# Tuning an antibody Fv against Regulator of nucleoside diphosphate kinase

The target, Regulator of nucleoside diphosphate kinase: MPPSILVSSHDLARLEAMLESSALNNHPAAAALADELGRARVVPPDQIPGDVVTMHSRIECEDELHGERHTLTLVYPHEADVQHSRISVLAPVGTALLGLSVGQSIDWRAPGGRDLRLRVTAVHDQPEAAGDFRR

The starting Fv: VH: QVQLQESGPGLVKPSQTLSLTCSFSGFSLSPNSVAVGWIRQPSGKGLEWLAHIYFDDDKYYNPSLKSRLTISKDTSKNQVSLKITSVTAADTAVYFCARILSLGLPFLSWGQGTLVTVSS VL: DIQMTQSTSSLSASVGDRVTITCRASQSVRPYLNWYQQKPGKAVKLLIYWISDLFSGVPSRFSGSGSGTDYTLTISSLQQEDFATYFCQQEESEVLTFGQGTKLEIK

Predicted complex (target, then binder):
């Protein structure tokens, strides 16, 4: 069952422009993200709830199976920086978290065969909540 | 600043058990920094993954060596240890430990390595 | 086990050259393909993870690409400090495996 996700119209426009680039031609992560965006409910940036994971939001999540905890910021690929917990939306975990709300979980198999169940526990620094609708 | 340092015996006789310790600083094995692993490199050869251990004691071993490997941790000391039983000359290598993050991240930070020679 | 093959064991090039190092997997590992650099006497360094993502502090002359079973590491303008051995590595399976390495020698 795919979770219902919310995406701002600003984020959708930027993500679709990114996915049209020739650098992502035949990229399987791009196809997965395009599929997610095709099912998303789109809302204006000033109407997106503050507990939704949007681009540039900083989120906390917890793995319900092992107790792993992660704080990360969801970013565009050119902004990725794993040492500062900035995770590309094209990374499998990034695609899975986009548009989820606090309290929602995903099942995710980490590389090397480790199963996780990640629950979003907080959304911080959401640009929309701070009135930044153009980031 | 994240640092990892391997220590080992330098020289081990055939048929004995090789014991290695990885001591690390700048992180602890915890829900937020999840695993440490071991990789070795025989002289003039490539890298071979041996084992890794998670903060919750979940363990993964290279199946070609699994019967001879034991990985363990001491979280309070920030140490991860590896034992290799019944060593032969084929176990002569530089041994590295490295930090692994969950969320699909690879061997992020490596130690400098320690040479172990198996010789009679 | 997923085998990683680097068919070129040694490659010579001059400072300023564009260099491409290849890696082939016995089955698709994408996106879980990483590249490491090893210099004599130094710790192994992560360069690129998930095919194309540049690790923090790695110069922008390094880039990665690939699809299916074929992956490449490119150095756009070789520098003298890039003399090293380069390894690909997959983490798609529980059994982590590396390529044999490609030693890059500067003429």

H: and L: mark the binder's heavy and light chains; unprefixed residues belong to the target. Numbering runs sequentially along each chain, following no antibody scheme.

At the start, the heavy chain meets target strands around Glu68, His70 and Trp108, while H:Asp56 and H:Asp58 form salt bridges with Arg114. The light chain lies against Pro28, Val82, Pro92 and Pro111. All structures and effects here come from comparing computed predictions, not from measurement.

Each candidate is compared with the baseline, the best design so far.

## Candidate 1

H:Leu103, in CDR-H3, rests against His70, Val93, Trp108 and Leu118. Is predicted binding weaker or stronger with H:Leu103Trp?

Neither, so the baseline stays. Tryptophan keeps His70, Val93 and Trp108 and trades Leu118 for Leu72. This largely hydrophobic patch seems to accept a bigger side chain without rewarding it.

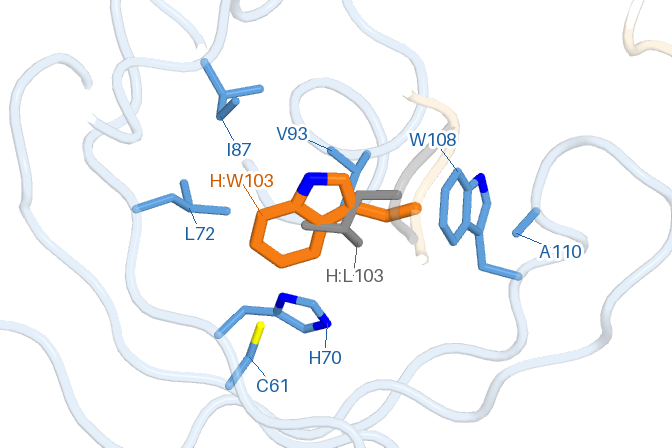
H:Leu103Trp, with the old side chain gray, the new one orange, and target residues including His70, Leu72 and Trp108 blue. Each close-up shows one of several predicted models, with close polar atoms joined by dashes; a bond that most other predictions lack is treated as absent in the text.

## Candidate 2

L:Ile51 has no steady contact, while L:Glu91 touches Pro111 and shares a backbone hydrogen bond with Gly112. Does L:Ile51Leu + L:Glu91Thr improve predicted affinity?

Yes, it improves, and both mutations are kept. Leucine grazes His27, and threonine preserves the backbone bond but leaves Pro111. Elsewhere, L:Trp50 gains Ile87. Removing a charge beside a nonpolar proline may help, though neither mutation is tested alone.

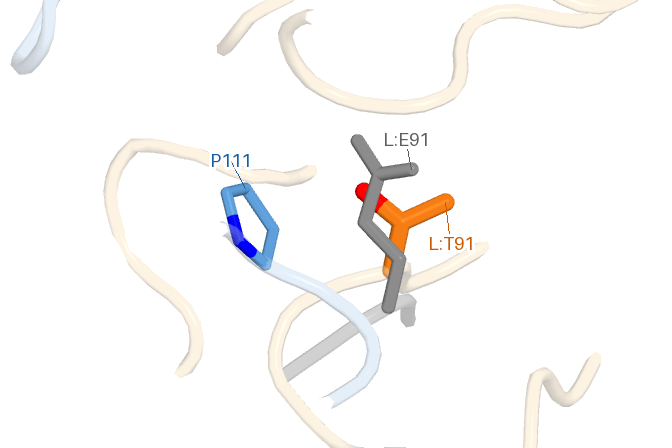
L:Glu91Thr beside target Pro111.

## Candidate 3

L:Arg30, in CDR-L1, leans on His27 and Pro28. Is the L:Arg30Gly variant expected to bind more tightly or more loosely than the baseline?

Far more tightly, the prediction says, and it becomes the baseline. Glycine hardly reaches Pro28, but H:Tyr54 gains a hydrogen bond to the Pro111 backbone and H:Tyr60 meets Gly112. Losing a bulky side chain, or gaining backbone freedom, may let the whole Fv settle better.

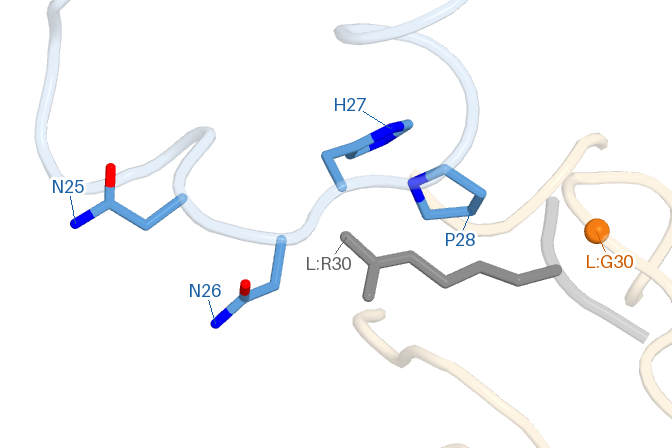
L:Arg30Gly by the target stretch from Asn25 to Pro28.

## Candidate 4

L:Gly30 skims Pro28, and L:Ser56 hydrogen-bonds to Asp81 and Gln83. Is it true that L:Gly30Tyr + L:Ser56Asn leaves modelled binding unaffected?

No, modelled binding drops sharply, and the baseline stays. Tyrosine hydrogen-bonds to His27 and the Ala29 backbone, while asparagine keeps the bond to Asp81 but not to Gln83. H:Tyr54 and H:Tyr60 lose contacts between Pro111 and Arg114. Bulk at L:30 may shift the Fv at the heavy chain's expense, although the asparagine could also contribute.

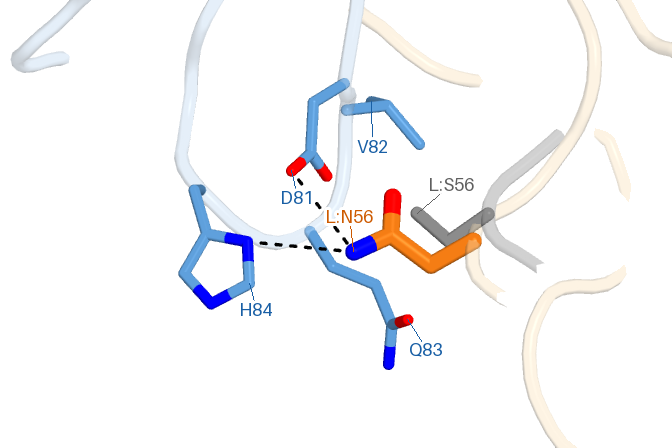
L:Ser56Asn with target Asp81, Val82, Gln83 and His84.

## Candidate 5

In CDR-H2, H:Phe55 touches Glu68 and H:Tyr60 lies along Gly112 to Arg114; H:Pro106 in CDR-H3 has no steady partner. Is predicted binding weaker or stronger with H:Phe55His + H:Tyr60Trp + H:Pro106Met?

Stronger, and all three are carried forward. Histidine stays on Glu68 and adds a hydrogen bond to the His66 backbone, tryptophan rests on Arg114, and methionine finds no lasting contact. A polar ring plausibly suits the acidic Glu68, and a broad aromatic face suits arginine, but the credit cannot be divided.

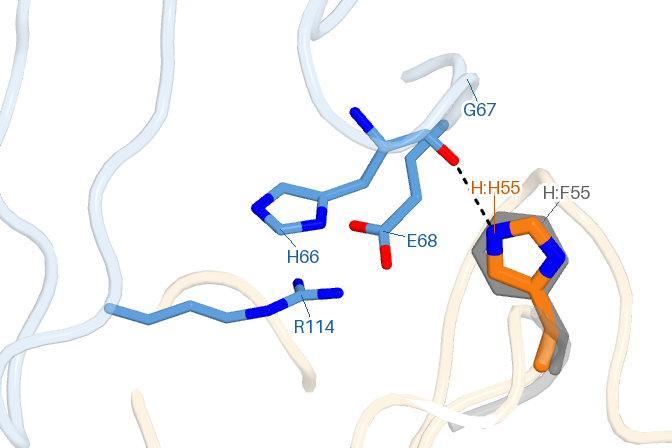
H:Phe55His among target His66, Gly67, Glu68 and Arg114.

## Candidate 6

H:His55 contacts His66 and Glu68, and H:Ser102 hydrogen-bonds to Glu68. Does H:His55Asn + H:Ser102Tyr improve computed affinity?

No, computed affinity falls steeply, and neither is kept. Asparagine loses steady contact. Tyrosine gives up Glu68, bonds to Asp63 and Arg114, and presses on His70 and Leu116, while H:Pro31 loses its backbone bond to Arg69. The large ring may push neighbouring loops out of place despite its own new contacts.

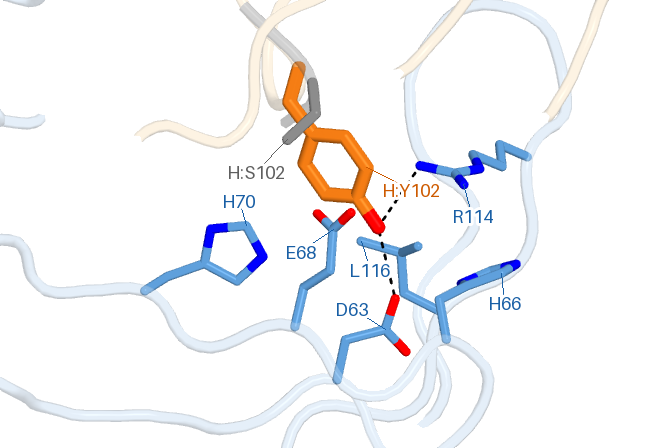
H:Ser102Tyr with target residues including Asp63, Glu68, His70 and Arg114.

## Candidate 7

L:Tyr32 sits against Pro92 and Pro111, while L:Ser56 bonds to Asp81 and touches Gln83. Is L:Tyr32Trp + L:Ser56Arg predicted to bind more tightly or more loosely than the baseline?

Much more loosely, so the pair is set aside. Tryptophan adds Trp108, but L:Trp50 loses Pro92. Arginine bonds to His84 and merely touches Asp81. Crowding near Pro92, loss of the serine's hydrogen bond, or both could be responsible.

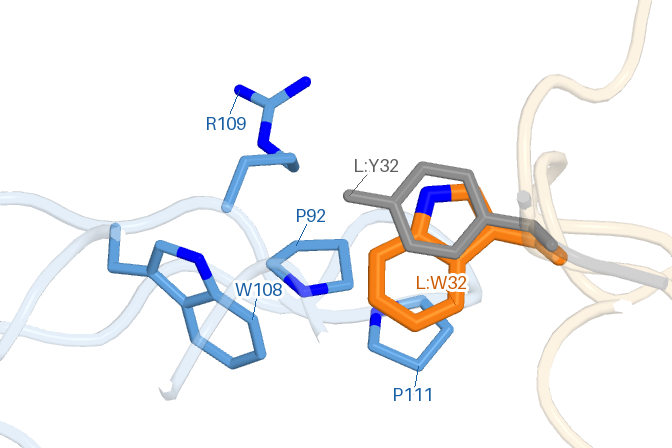
L:Tyr32Trp near target Pro92, Trp108, Arg109 and Pro111.

## Candidate 8

H:Asn32 only brushes Arg69, and H:Leu101 rests on Val82. Is it true that H:Asn32Ser + H:Leu101Phe leaves predicted binding unaffected?

No, predicted binding rises, and both join the baseline. Serine lightly touches Glu68, Arg69 and His70, while phenylalanine spans Val82 and Ile87. Fuller coverage of this hydrophobic patch is a likely reason, though the mutations arrive together.

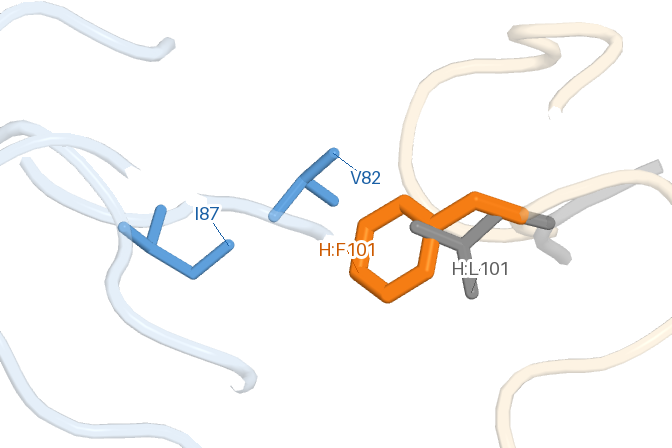
H:Leu101Phe beside target Val82 and Ile87.

## Candidate 9

H:Trp60 lies on Gly113 and Arg114, and H:Gly104 just reaches Pro111. Is modelled binding weaker or stronger with H:Trp60Tyr + H:Gly104Ser?

Weaker, so the baseline holds. Tyrosine keeps Arg114 but loses Gly113, and serine still only grazes Pro111. A new salt bridge from L:Glu94 to Arg109 does not make up the difference. The smaller ring may cost packing, or CDR-H3 may need glycine's flexibility.

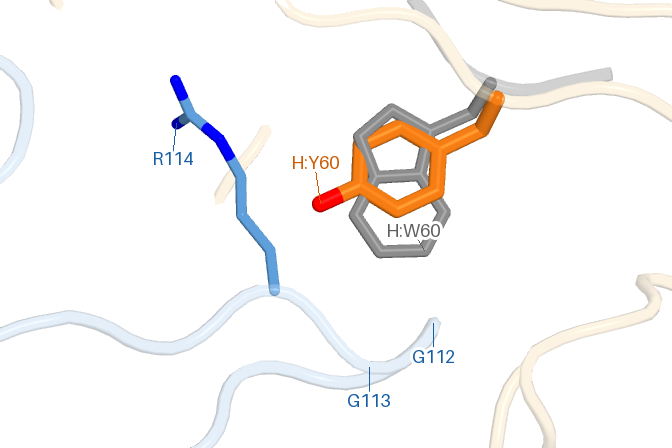
H:Trp60Tyr with target Gly112, Gly113 and Arg114.

## Candidate 10

H:Pro31 shares a backbone hydrogen bond with Arg69, and L:Glu92 skims Gly112 and Gly113. Does H:Pro31Gln + L:Glu92His improve predicted affinity?

No, predicted affinity is steady, and the baseline is unchanged. Glutamine makes no lasting contact, and histidine remains peripheral. H:His55 loses its partners, but H:Ser32 gains His70 and a bond to the Thr71 backbone, so losses and gains may cancel.

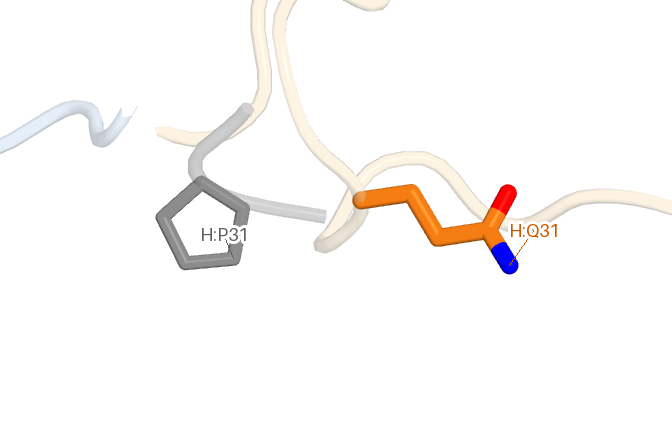
H:Pro31Gln, with the old binder laid onto the new pose and no target residue near enough to draw.

## Candidate 11

H:Ser33, in CDR-H1, hydrogen-bonds to His70. Is the H:Ser33Asp variant expected to bind more tightly or more loosely than the baseline?

Neither; it is predicted to bind about as well and is not adopted. Aspartate touches His70 without the hydrogen bond, and the backbone bond from H:Pro31 to Arg69 also disappears. Neither bond appears essential.

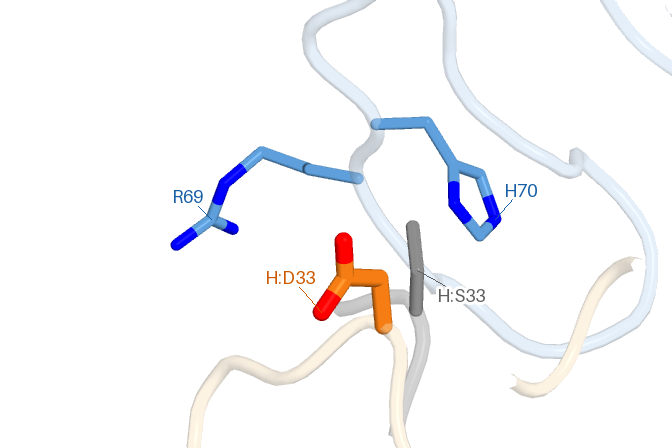
H:Ser33Asp next to target Arg69 and His70.

## Candidate 12

H:Ser32 brushes Glu68 to His70, H:Ser33 bonds to His70, and L:Gly30 grazes Pro28. Is it true that H:Ser32Tyr + H:Ser33Leu + L:Gly30Ile leaves computed binding unaffected?

No, computed binding drops greatly, and none is kept. Tyrosine meets Arg69, leucine meets His70 and Leu72, and isoleucine meets Pro28. Yet H:His55 loses its His66 bond, L:Pro31 loses Ala29, and L:Trp50 loses Pro92. Bulk at L:30 is again a suspect, as in candidates 3 and 4, but the larger CDR-H1 residues may share the cost.

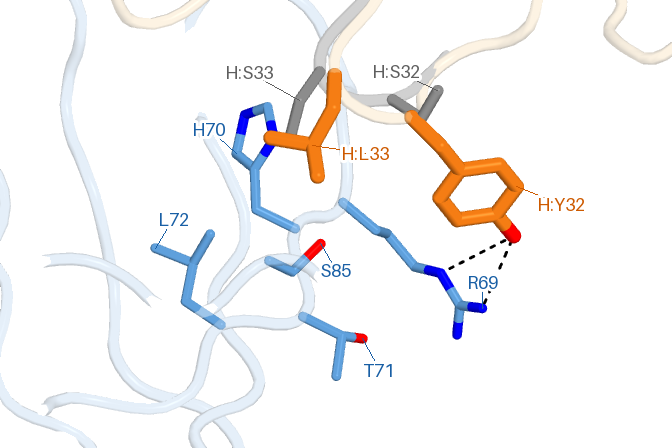
H:Ser32Tyr + H:Ser33Leu with target Arg69 to Leu72 and Ser85.

## Candidate 13

H:Trp60 contacts Gly113 and Arg114, and H:Phe101 covers Val82 and Ile87. Is predicted binding weaker or stronger with H:Trp60Tyr + H:Phe101Tyr?

Neither, and the baseline stands. H:Tyr101 covers the same patch, and H:Tyr60 retains Arg114, so both positions seem to tolerate another aromatic ring. This points to H:Gly104Ser as the likelier liability in candidate 9, without proving it.

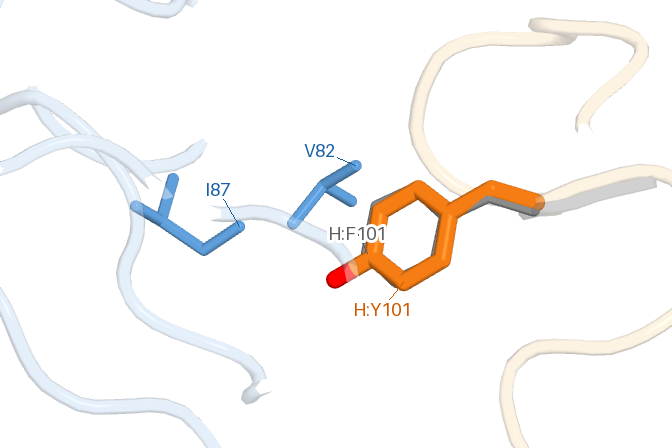
H:Phe101Tyr against target Val82 and Ile87.

## Candidate 14

H:Ser32 lightly touches Glu68 to His70, as L:Glu94 does Gly112 and Gly113. Does H:Ser32Asn + L:Glu94Ser improve modelled affinity?

No, modelled affinity holds level, so neither is adopted. Asparagine brushes the same residues, and serine grazes only Gly112. Restoring asparagine at no evident cost suggests that H:Leu101Phe matters more in candidate 8, although the accompanying mutation leaves some doubt.

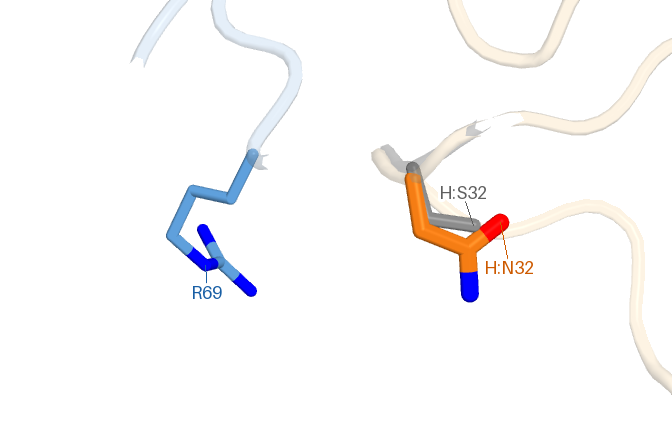
H:Ser32Asn near target Arg69.

## Candidate 15

H:Pro31 bonds to the Arg69 backbone, while H:His55 bonds to the His66 backbone and touches Glu68. Is H:Pro31Thr + H:His55Phe predicted to bind more tightly or more loosely than the baseline?

Neither; predicted binding is similar, and the baseline remains. Both new residues lack steady contacts, but H:Ser32 bonds to the Thr71 backbone, H:Asp56 reaches His66, and H:Leu103 meets Trp108. These neighbours may compensate.

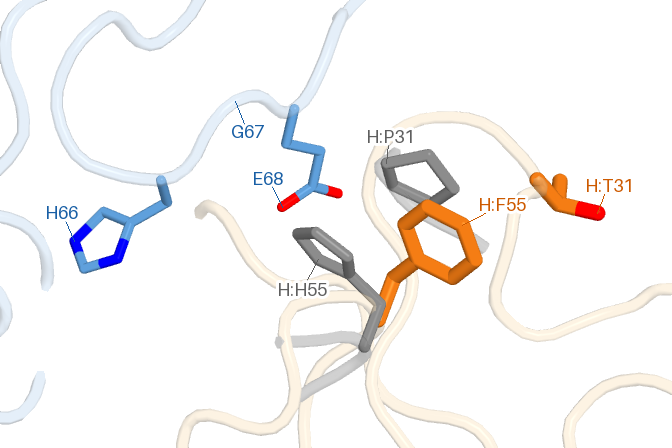
H:Pro31Thr + H:His55Phe with target His66, Gly67 and Glu68.

## The best design

Candidate 8 is best overall, with predicted binding far better than the start. It carries H:Asn32Ser + H:Phe55His + H:Tyr60Trp + H:Leu101Phe + H:Pro106Met + L:Arg30Gly + L:Ile51Leu + L:Glu91Thr.

Its sequence: VH: QVQLQESGPGLVKPSQTLSLTCSFSGFSLSPSSVAVGWIRQPSGKGLEWLAHIYHDDDKWYNPSLKSRLTISKDTSKNQVSLKITSVTAADTAVYFCARIFSLGLMFLSWGQGTLVTVSS VL: DIQMTQSTSSLSASVGDRVTITCRASQSVGPYLNWYQQKPGKAVKLLIYWLSDLFSGVPSRFSGSGSGTDYTLTISSLQQEDFATYFCQQTESEVLTFGQGTKLEIK

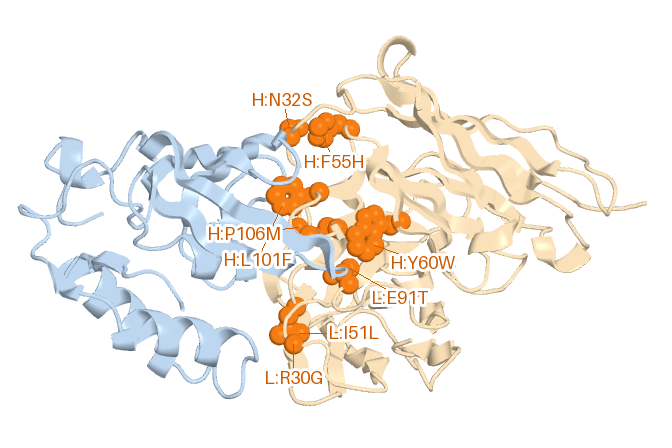
The final complex, with the target pale blue, the binder pale orange, and side chains that differ from the start as orange spheres.

## What this target wants

The confidently modelled final interface surrounds Arg114 with acids, H:Asp56 and H:Asp58, and aromatics, H:Tyr54 and H:Trp60. The nonpolar surface of Val82, Ile87, Pro92 and Pro111 is covered by residues including H:Phe101, L:Tyr32, L:Tyr49, L:Trp50 and L:Phe55. Many of these are never varied, so their importance is inferred from contacts.

The predictions most clearly favor glycine at L:30, facing Pro28. Leucine and tryptophan serve about equally at H:103. With less certainty, because mutations come in groups, the predictions favor phenylalanine or tyrosine at H:101, an aromatic at H:60, neutral threonine at L:91, glycine at H:104, and small, polar serines at H:102 and L:56.

They tolerate several substitutions at H:31 to H:33, L:92 and L:94 without rewarding them. They disfavor bulk at L:30 and the combinations that enlarge H:102, L:32 or L:56, where new local contacts come with losses elsewhere in the interface.